# Fitting an antibody to an RCAP_Rcc01079 spike base protein

How does an antibody grip a surface rich in aspartate, glycine and threonine? Carboxylates, hydroxyls and exposed backbone need new hydrogen-bond partners when they lose water, while nearby nonpolar side chains need cover. This is the problem posed by our site, on a spike base protein of the RCAP_Rcc01079 family from Alphaproteobacteria.

Target: MKDKAIHISRHNGSPGENLWPITPSDDADLAFVTRGLYVGGDGDLMVIPWNGGELGDPVPIVGVLAGSLLPFRVARVLATGTTATNIVGID

Starting antibody Fv: VH: QVQLVQSGSELKKPGASVKVSCKASEYGSTIKFLNWVKQAPGQGFEWMGWIYTETGAPTYAQGFTGRFVFSLDTSVSTAYLQISSLKAEDTATYYCANMDDNEFDYWGQGTTVTVSS VL: DVVMTQTPPSLPVNPGEPASISCRSSQSLKRPNAPYQLHWYLQKPGQSPQLLIYKLSNRASGVPDRFSGSGSGTDFTLKISWVEAEDVGVYFCSQYIHNLVTFGGGTKLEIK

Co-folded model of the target and the binder:
């Protein structure tokens, strides 16, 4: 299988190359800072955005619809305040 | 085990202030969303909002954005609810409660504030 | 805002008999591919509230299996298969949607 884009540098707007399911946690940061989030089940997200590596305040994203793709760099998805489901991290 | 211990009941006059305390063994690691809930005499519960204990950032419910202040002092492991310019309608029992996974798993014993002339 | 309406406000029951408490929301709590954020609490006389049922039907730790929760849409029910003296108190439903908690008005369970 060939990758025609092998010679192009990645940037934050590039298509996602790493996708992983996110289990919301009040205690743990995500394994990777996201370039986006996919949300499969309706609800709210409580996130800590990436902010240069500093601990940030939680930010609620209220009323996310199923099938939404959110182009945010996120360091943690908190269990408390998150009611959305089937959350996929995109890097 | 999570234990939330609140300060004792208070009798106040209209226009005064009160500061209710809620002490835990440790904020930040186990108790991250500390909520305040009001129960007026003979009434149900009314959610007032929370404080995020890792940063001290408060979030207030509609109707509690004025005279109500949440704060946290990590040096003594104590959260506070301050109510200024007390009114008769503030007469209630105030609970602190931990929210874990969107439900309240642990509650303090309650602090009754009575506001009367 | 989501208004939670509880019925009945008072429920006298003989020991050993079943009890049923209704909670209705002013708007549907159903969301595609998401569990209900509907919870039940018990406040026994002179005590602070304790969690009974979370996310519609899951019993909290230490809650007897005679307690069960069910419902859908706007209509939710807490059932007690047989009432014991220790069940006396005020029962509250709650919901969490859009970063907002609201509670039902409560049902006082009494032994006849």
């Amino acid at each position: 299988m060939k990758d025609k884009a092998i010679h192009i540098s990645r940037h934050n707007g590039s298509p996602g190359e790493n996708l992983w399911p996110i289990t919301p946690s009040d205690d743990a940061d995500l394994a990777f800072v996201t370039r986006g989030l996919y949300v499969g089940g309706d609800g709210d997200l409580m996130v800590i955005p990436w902010n240069g590596g500093e601990l940030g305040d939680p930010v609620p994203i209220v009323g996310v619809l199923a099938g939404s793709l959110l182009p945010f760099r996120v360091a943690r998805v908190l269990a408390t305040g998150t009611t959305a489901t089937n959350i996929v991290g995109i890097d | 085990q999570v234990q939330l211990v609140q300060s004792g009941s208070e009798l106040k006059k209209p226009g005064a202030s009160v500061k209710v305390s809620c002490k835990a063994s440790e904020y930040g690691s186990t108790i991250k969303f500390l909520n305040w809930v009001k129960q007026a005499p003979g009434q149900g519960f009314e959610w007032m909002g929370w404080i995020y204990t890792e940063t001290g950032a408060p979030t207030y419910a509609q109707g509690f954005t004025g005279r109500f202040v949440f704060s946290l002092d990590t040096s003594v492991s104590t959260a506070y609810l301050q109510i200024s310019s007390l009114k008769a309608e503030d007469t209630a029992t105030y609970y602190c409660a931990n929210m874990d996974d969107n439900e309240f798993d642990y509650w303090g014993q309650g602090t009754t504030v009575t506001v009367s002339s | 805002d989501v208004v939670m309406t509880q019925t009945p406000p008072s429920l006298p029951v003989n020991p050993g008999e079943p009890a049923s408490i209704s909670c209705r929301s002013s708007q549907s709590l159903k969301r595609p591919n998401a569990p209900y954020q509907l919870h039940w609490y018990l406040q026994k006389p002179g005590q602070s509230p304790q969690l009974l049922i979370y996310k519609l039907s899951n019993r909290a730790s230490g809650v007897p299996d005679r307690f069960s929760g069910s419902g859908s849409g706007t209509d939710f029910t807490l059932k007690i298969s047989w009432v014991e003296a220790e069940d006396v108190g005020v029962y509250f439903c709650s919901q969490y949607i859009h970063n907002l908690v609201t509670f039902g008005g409560g049902t006082k369970l009494e032994i006849k």

Every structure and change in binding here comes from computation, not experiment. Antibody residues carry H: or L: for the heavy or light chain, each numbered sequentially, and target residues have no prefix. Each step builds on the best design so far and is compared with it.

## Step 1: H:A57K and H:N102Y

H:A57 in CDR-H2 rests against D57, and H:N102 in CDR-H3 hydrogen-bonds to the backbone of G81 and T82. The prediction rates the pair as detrimental.

No reliable complex emerges to explain this, though tyrosine may be unable to replace the amide's backbone bonds. The starting design stays.

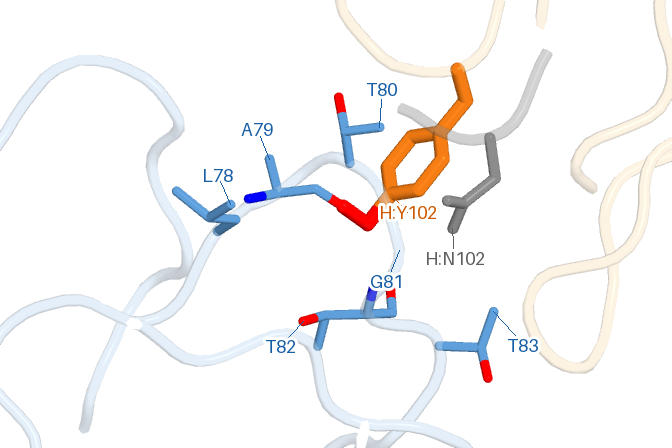
H:N102Y near T80, G81 and T82, with the old side chain gray, the new one orange and target residues blue. These views use one predicted model apiece and draw its polar contacts as dashes; the text counts only contacts that most of the models share.

## Step 2: L:A34S and L:N99Q

L:A34 in CDR-L1 only grazes D42, T83 and T85, while L:N99 in CDR-L3 bonds to D44 through its own backbone. This variant seems, in the model, to bind far more strongly, and both mutations carry forward.

L:S34 hydrogen-bonds to T85 and the D42 backbone. L:Q99 keeps the backbone bond, adds bonds to D44 and the G81 backbone, and touches P60. An added hydroxyl and a longer amide probably reach unused partners, although their contributions cannot be separated.

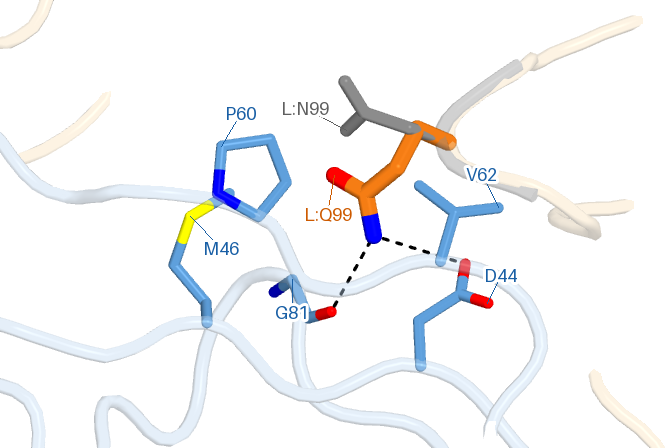
L:N99Q among D44, P60 and G81.

## Step 3: H:S29N and H:T55I

H:S29 in CDR-H1 brushes D27, and H:T55 in CDR-H2 touches and hydrogen-bonds to D57. Predicted recognition of the target is far poorer.

The antibody cannot be placed with confidence. One plausible cost is that isoleucine has no hydroxyl to offer D57.

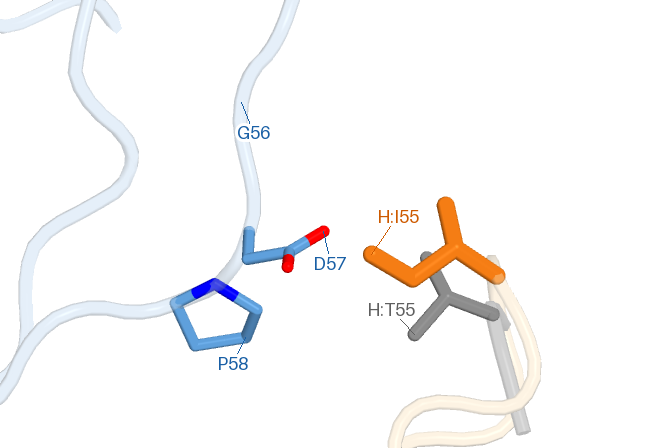
H:T55I beside G56, D57 and P58.

## Step 4: H:F33M, H:Y52L and L:R31H

H:F33 in CDR-H1 covers P58, L78 and T80, H:Y52 in CDR-H2 meets P58, and L:R31 in CDR-L1 lies against D42. The computed verdict is strongly detrimental.

There are no trustworthy contacts to inspect. Removing aromatic rings may strip the nonpolar patch of its cover, but losing arginine beside an aspartate could also matter.

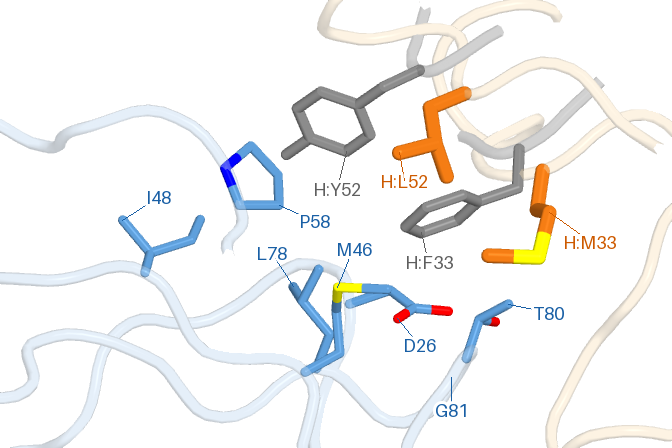
H:F33M and H:Y52L near P58, L78 and T80.

## Step 5: H:N102G and L:R31M

H:N102 bonds to the G81 and T82 backbone, and L:R31 contacts D42. The variant is expected to bind much less strongly.

H:G102 makes no lasting contact, and L:M31 shifts to T83. Some packing appears elsewhere, but H:K32 loses its bond to D26 and L:P32 its backbone bond with D42. The new packing apparently cannot repay the missing hydrogen bonds.

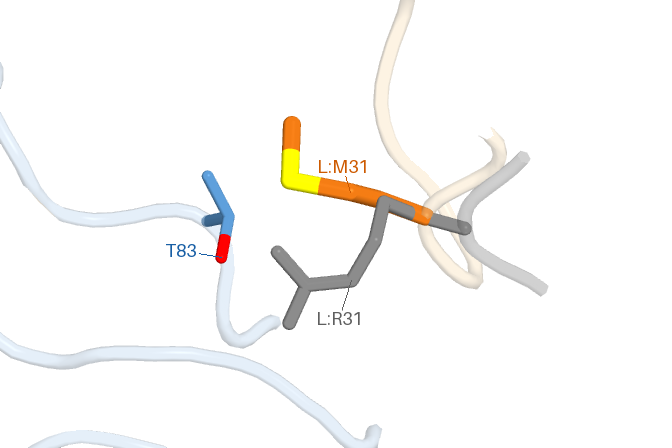
L:R31M beside T83, with the earlier antibody laid onto the new pose.

## Step 6: H:A57L and L:Y96F

H:A57 touches D57, and L:Y96 in CDR-L3 lies on G81 and T83. Modelled recognition improves, making this the best design so far.

Both new side chains keep the same partners. H:F33 trades P58 for M46, L:Q99 gains V62 and the L45 backbone, and H:D101 loses its bond to T80. Leucine may fill more space, and the tyrosine hydroxyl may be unnecessary, but the contacts do not settle the cause.

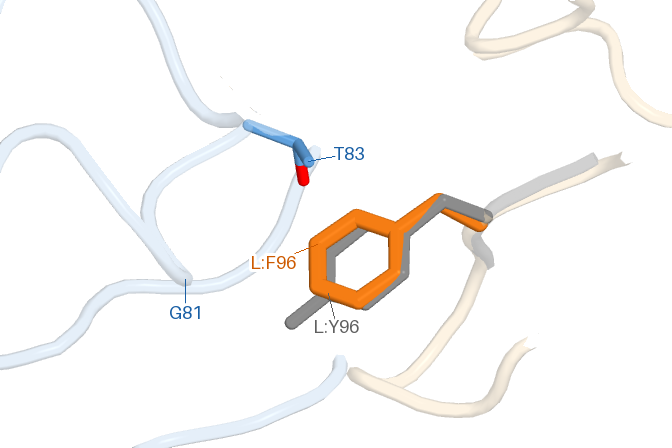
L:Y96F against G81 and T83.

## Step 7: H:M99N and L:Q99M

H:M99 in CDR-H3 rests on T80. L:Q99 nestles among D44, P60 and V62 and bonds to the backbone of L45 and G81. The pair is predicted to be detrimental.

H:N99 still touches T80 and adds a backbone bond to it. L:M99 packs broadly and keeps its backbone bond to D44, but loses the bonds to L45 and G81. Filling this space probably cannot substitute for an amide.

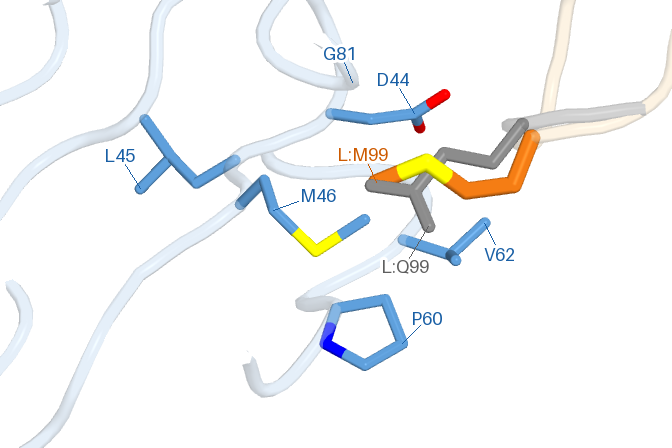
L:Q99M among D44, L45, M46, P60 and G81.

## Step 8: L:S34Q and L:P35L

L:S34 bridges the D42 backbone and T85, which its neighbor L:P35 just skims. The model suggests that this variant binds less strongly.

L:Q34 bonds to T83 instead, and L:L35 finds no stable partner. L:P32 lets go of D42, and L:N33 of G40, so glutamine may be too long to keep the loop seated.

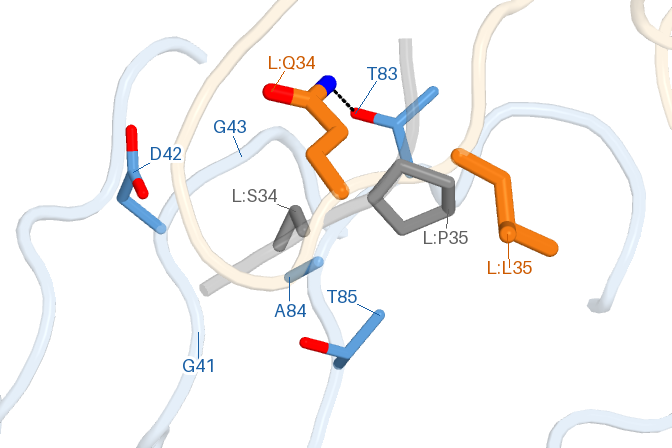
L:S34Q and L:P35L near D42, T83 and T85.

## Step 9: L:S34F and L:I97M

L:S34 bonds to D42 and T85, while L:I97 in CDR-L3 scarcely reaches D44. Computed recognition is much poorer.

L:M97 stays equally peripheral. L:F34 lies on T83 and T85 without serine's hydrogen bonds, and the bonds from L:P32 to D42 and H:N102 to T82 disappear. The bulky ring is the likelier cause.

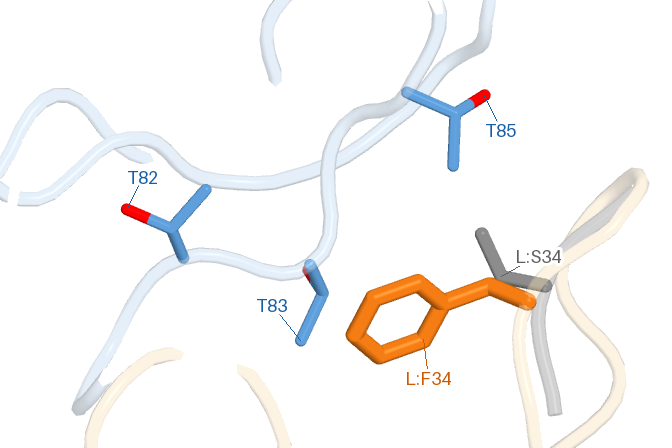
L:S34F near T82, T83 and T85, with the earlier antibody laid onto the new pose.

## Step 10: L:N33S and L:S34Q

L:N33 bonds to the G40 backbone and, through its own backbone, to T85. L:S34 holds D42 and T85. The prediction finds these mutations highly detrimental.

L:S33 turns to D42 and L:Q34 to T83, while L:R31 loses its D42 contact and L:P32 its backbone bond there. The new hydrogen bonds seem a poor exchange for the original network.

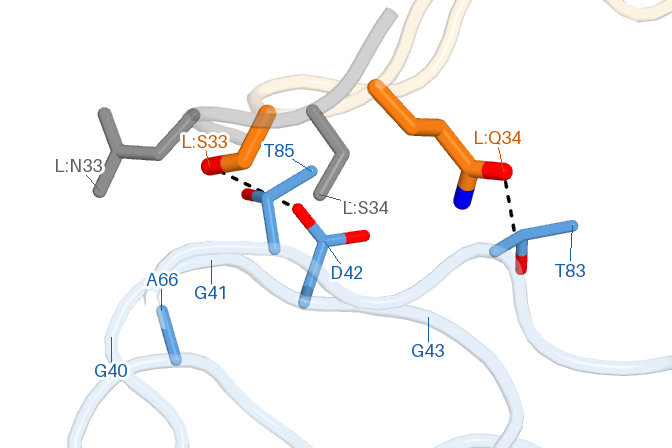
L:N33S and L:S34Q near G40, D42, T83 and T85.

## Step 11: H:F33L and L:S34T

H:F33 now covers M46, L78 and T80, and L:S34 links D42 with T85. This variant appears to bind far less strongly in the model.

H:L33 retains only T80, and L:T34 only the D42 backbone bond. Both substitutions look conservative, yet each sheds contacts, suggesting that exact shape matters as well as chemical class.

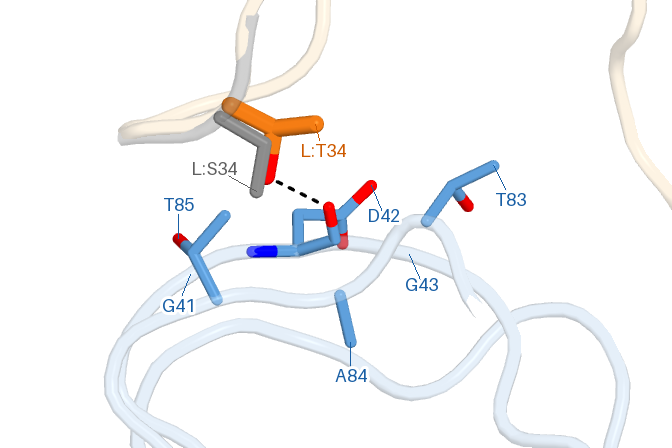
L:S34T beside D42, T83 and T85.

## Step 12: L:R31T, L:S34Q and L:Q99N

L:R31 touches D42, L:S34 bonds to D42 and T85, and L:Q99 bonds to D44, L45 and G81. Predicted recognition falls sharply.

L:T31 has no consistent contact, L:Q34 again bonds to T83, and L:N99 only grazes its surroundings. Both light-chain loops probably loosen, so no single mutation takes the blame.

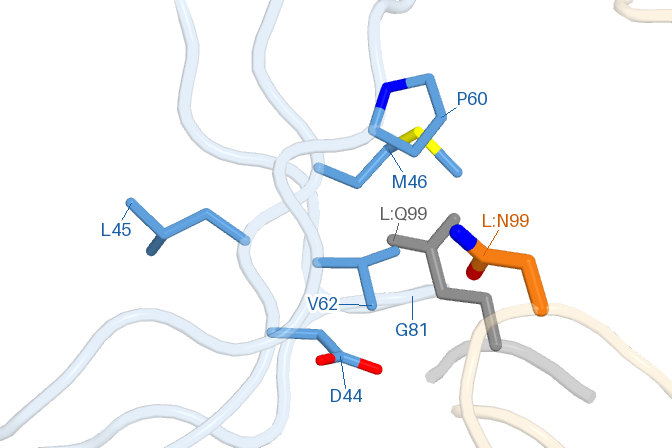
L:Q99N among D44, M46, P60, V62 and G81.

## Step 13: H:F33Y, H:E54R and H:N102D

H:F33 sits on M46, L78 and T80, H:E54 in CDR-H2 lightly touches R76, and H:N102 bonds to the G81 and T82 backbone. The computed effect is severely detrimental.

The binding mode is uncertain, leaving only chemical guesses. Tyrosine brings a hydroxyl to a largely nonpolar patch, arginine may repel R76, and an aspartate side chain cannot donate hydrogen bonds.

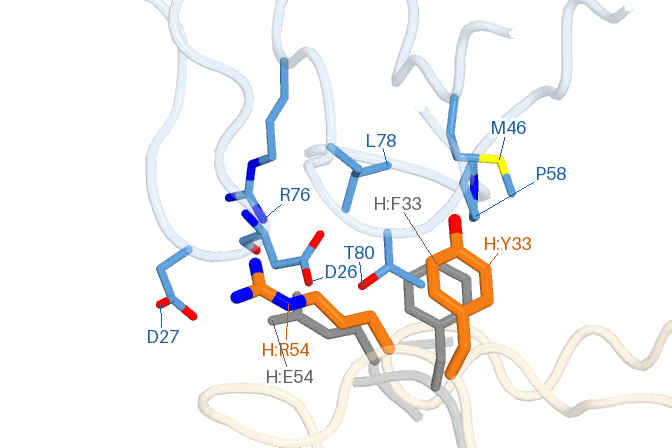
H:F33Y and H:E54R near M46, R76 and L78, with the variant laid onto the earlier design's pose.

## Step 14: H:D101N, L:I97L and L:H98D

H:D101 in CDR-H3 skims T80. In CDR-L3, L:I97 skims D44 and L:H98 bonds to it through the backbone. The variant is predicted to bind more strongly, and all three mutations carry forward.

H:N101 makes a backbone bond to T80, and L:L97 has no persistent contact. L:D98 keeps the backbone bond and touches V62, although its charge sits near D44. L:Q99 regains a bond to D44 but loses the one to L45. The gains may outweigh the repulsion, but no mutation's share is isolated.

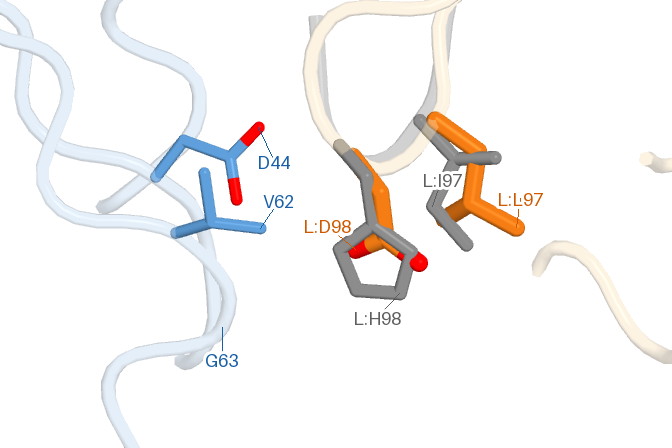
L:H98D and L:I97L near D44, V62 and G63.

## Step 15: L:F96Y and L:Q99N

Both mutations restore starting residues. L:F96 lies on G81 and T83, and L:Q99 bonds to D44 and G81 while touching P60. Modelled recognition is poorer.

L:Y96 keeps the same partners, but L:N99 retains only P60 and its backbone bond to D44. As in steps 2 and 12, glutamine's extra reach seems useful.

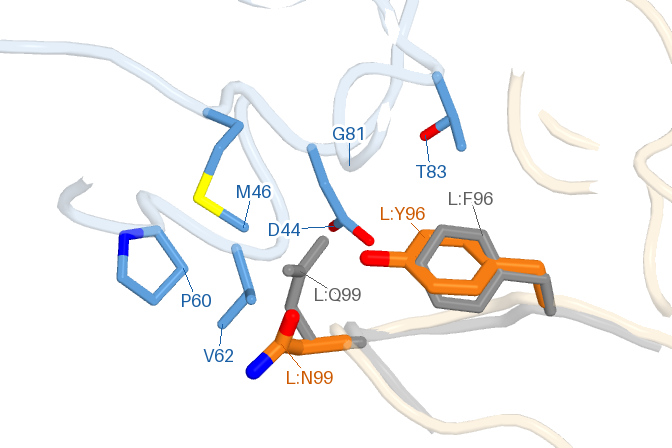
L:Q99N and L:F96Y near D44, P60, G81 and T83.

## Step 16: H:F33I and H:Y52D

H:F33 covers M46, L78 and T80, and H:Y52 rests on P58. The predicted verdict is strongly detrimental.

No dependable complex results. Losing both rings and placing a charge near nonpolar surface are plausible causes.

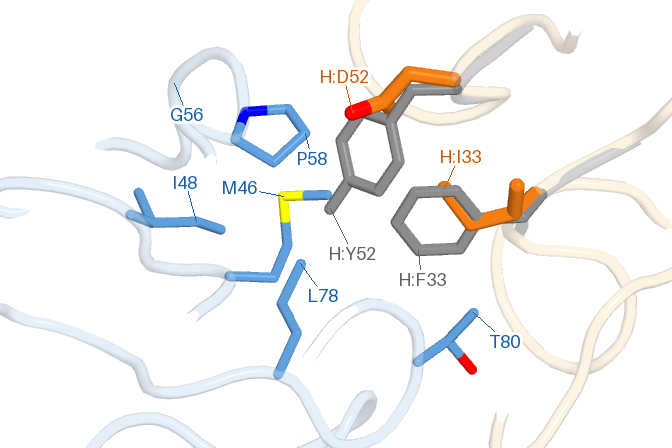
H:F33I and H:Y52D near M46, P58, L78 and T80.

## The resulting design

The best design overall comes from step 14. It carries H:A57L, H:D101N, L:A34S, L:Y96F, L:I97L, L:H98D and L:N99Q. Its interface is modelled with confidence, and its predicted binding is far better than at the start.

Final sequence: VH: QVQLVQSGSELKKPGASVKVSCKASEYGSTIKFLNWVKQAPGQGFEWMGWIYTETGLPTYAQGFTGRFVFSLDTSVSTAYLQISSLKAEDTATYYCANMDNNEFDYWGQGTTVTVSS VL: DVVMTQTPPSLPVNPGEPASISCRSSQSLKRPNSPYQLHWYLQKPGQSPQLLIYKLSNRASGVPDRFSGSGSGTDFTLKISWVEAEDVGVYFCSQFLDQLVTFGGGTKLEIK

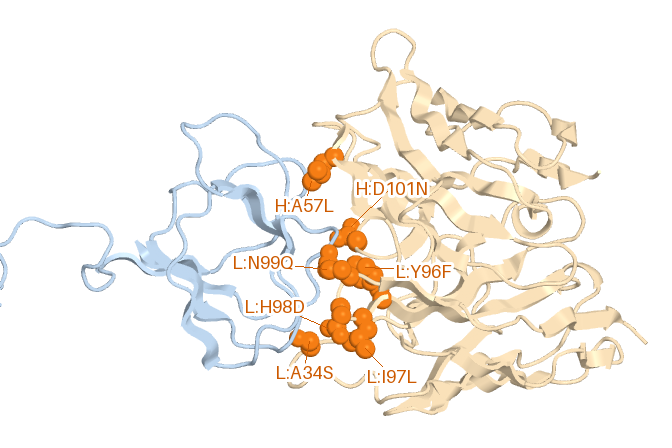
The whole final complex, with the target pale blue, the antibody pale orange and the mutated side chains as orange spheres.

## What this target wants

In the light chain, the predictions favor hydrogen-bonding side chains of the appropriate length: small L:S34 between D42 and T85, L:N33 by the G40 backbone, and longer L:Q99 reaching D44 and G81. L:F96 supplies a ring over G81 and T83, and L:R31 lies against D42.

In the heavy chain, they favor aromatic cover from H:F33 over M46, L78 and T80, and from H:Y52 over P58. Around this patch, H:T55 offers a hydroxyl to D57, H:N102 an amide to the G81 and T82 backbone, and H:K32, never varied here, a salt bridge to D27.

The predictions disfavor enlarging L:S34, shortening L:Q99 or removing its amide, and replacing H:F33, H:Y52 or H:N102. Nearby like charges can be tolerated, as L:D98 suggests. Because every step combines mutations, these preferences for individual positions remain inferences.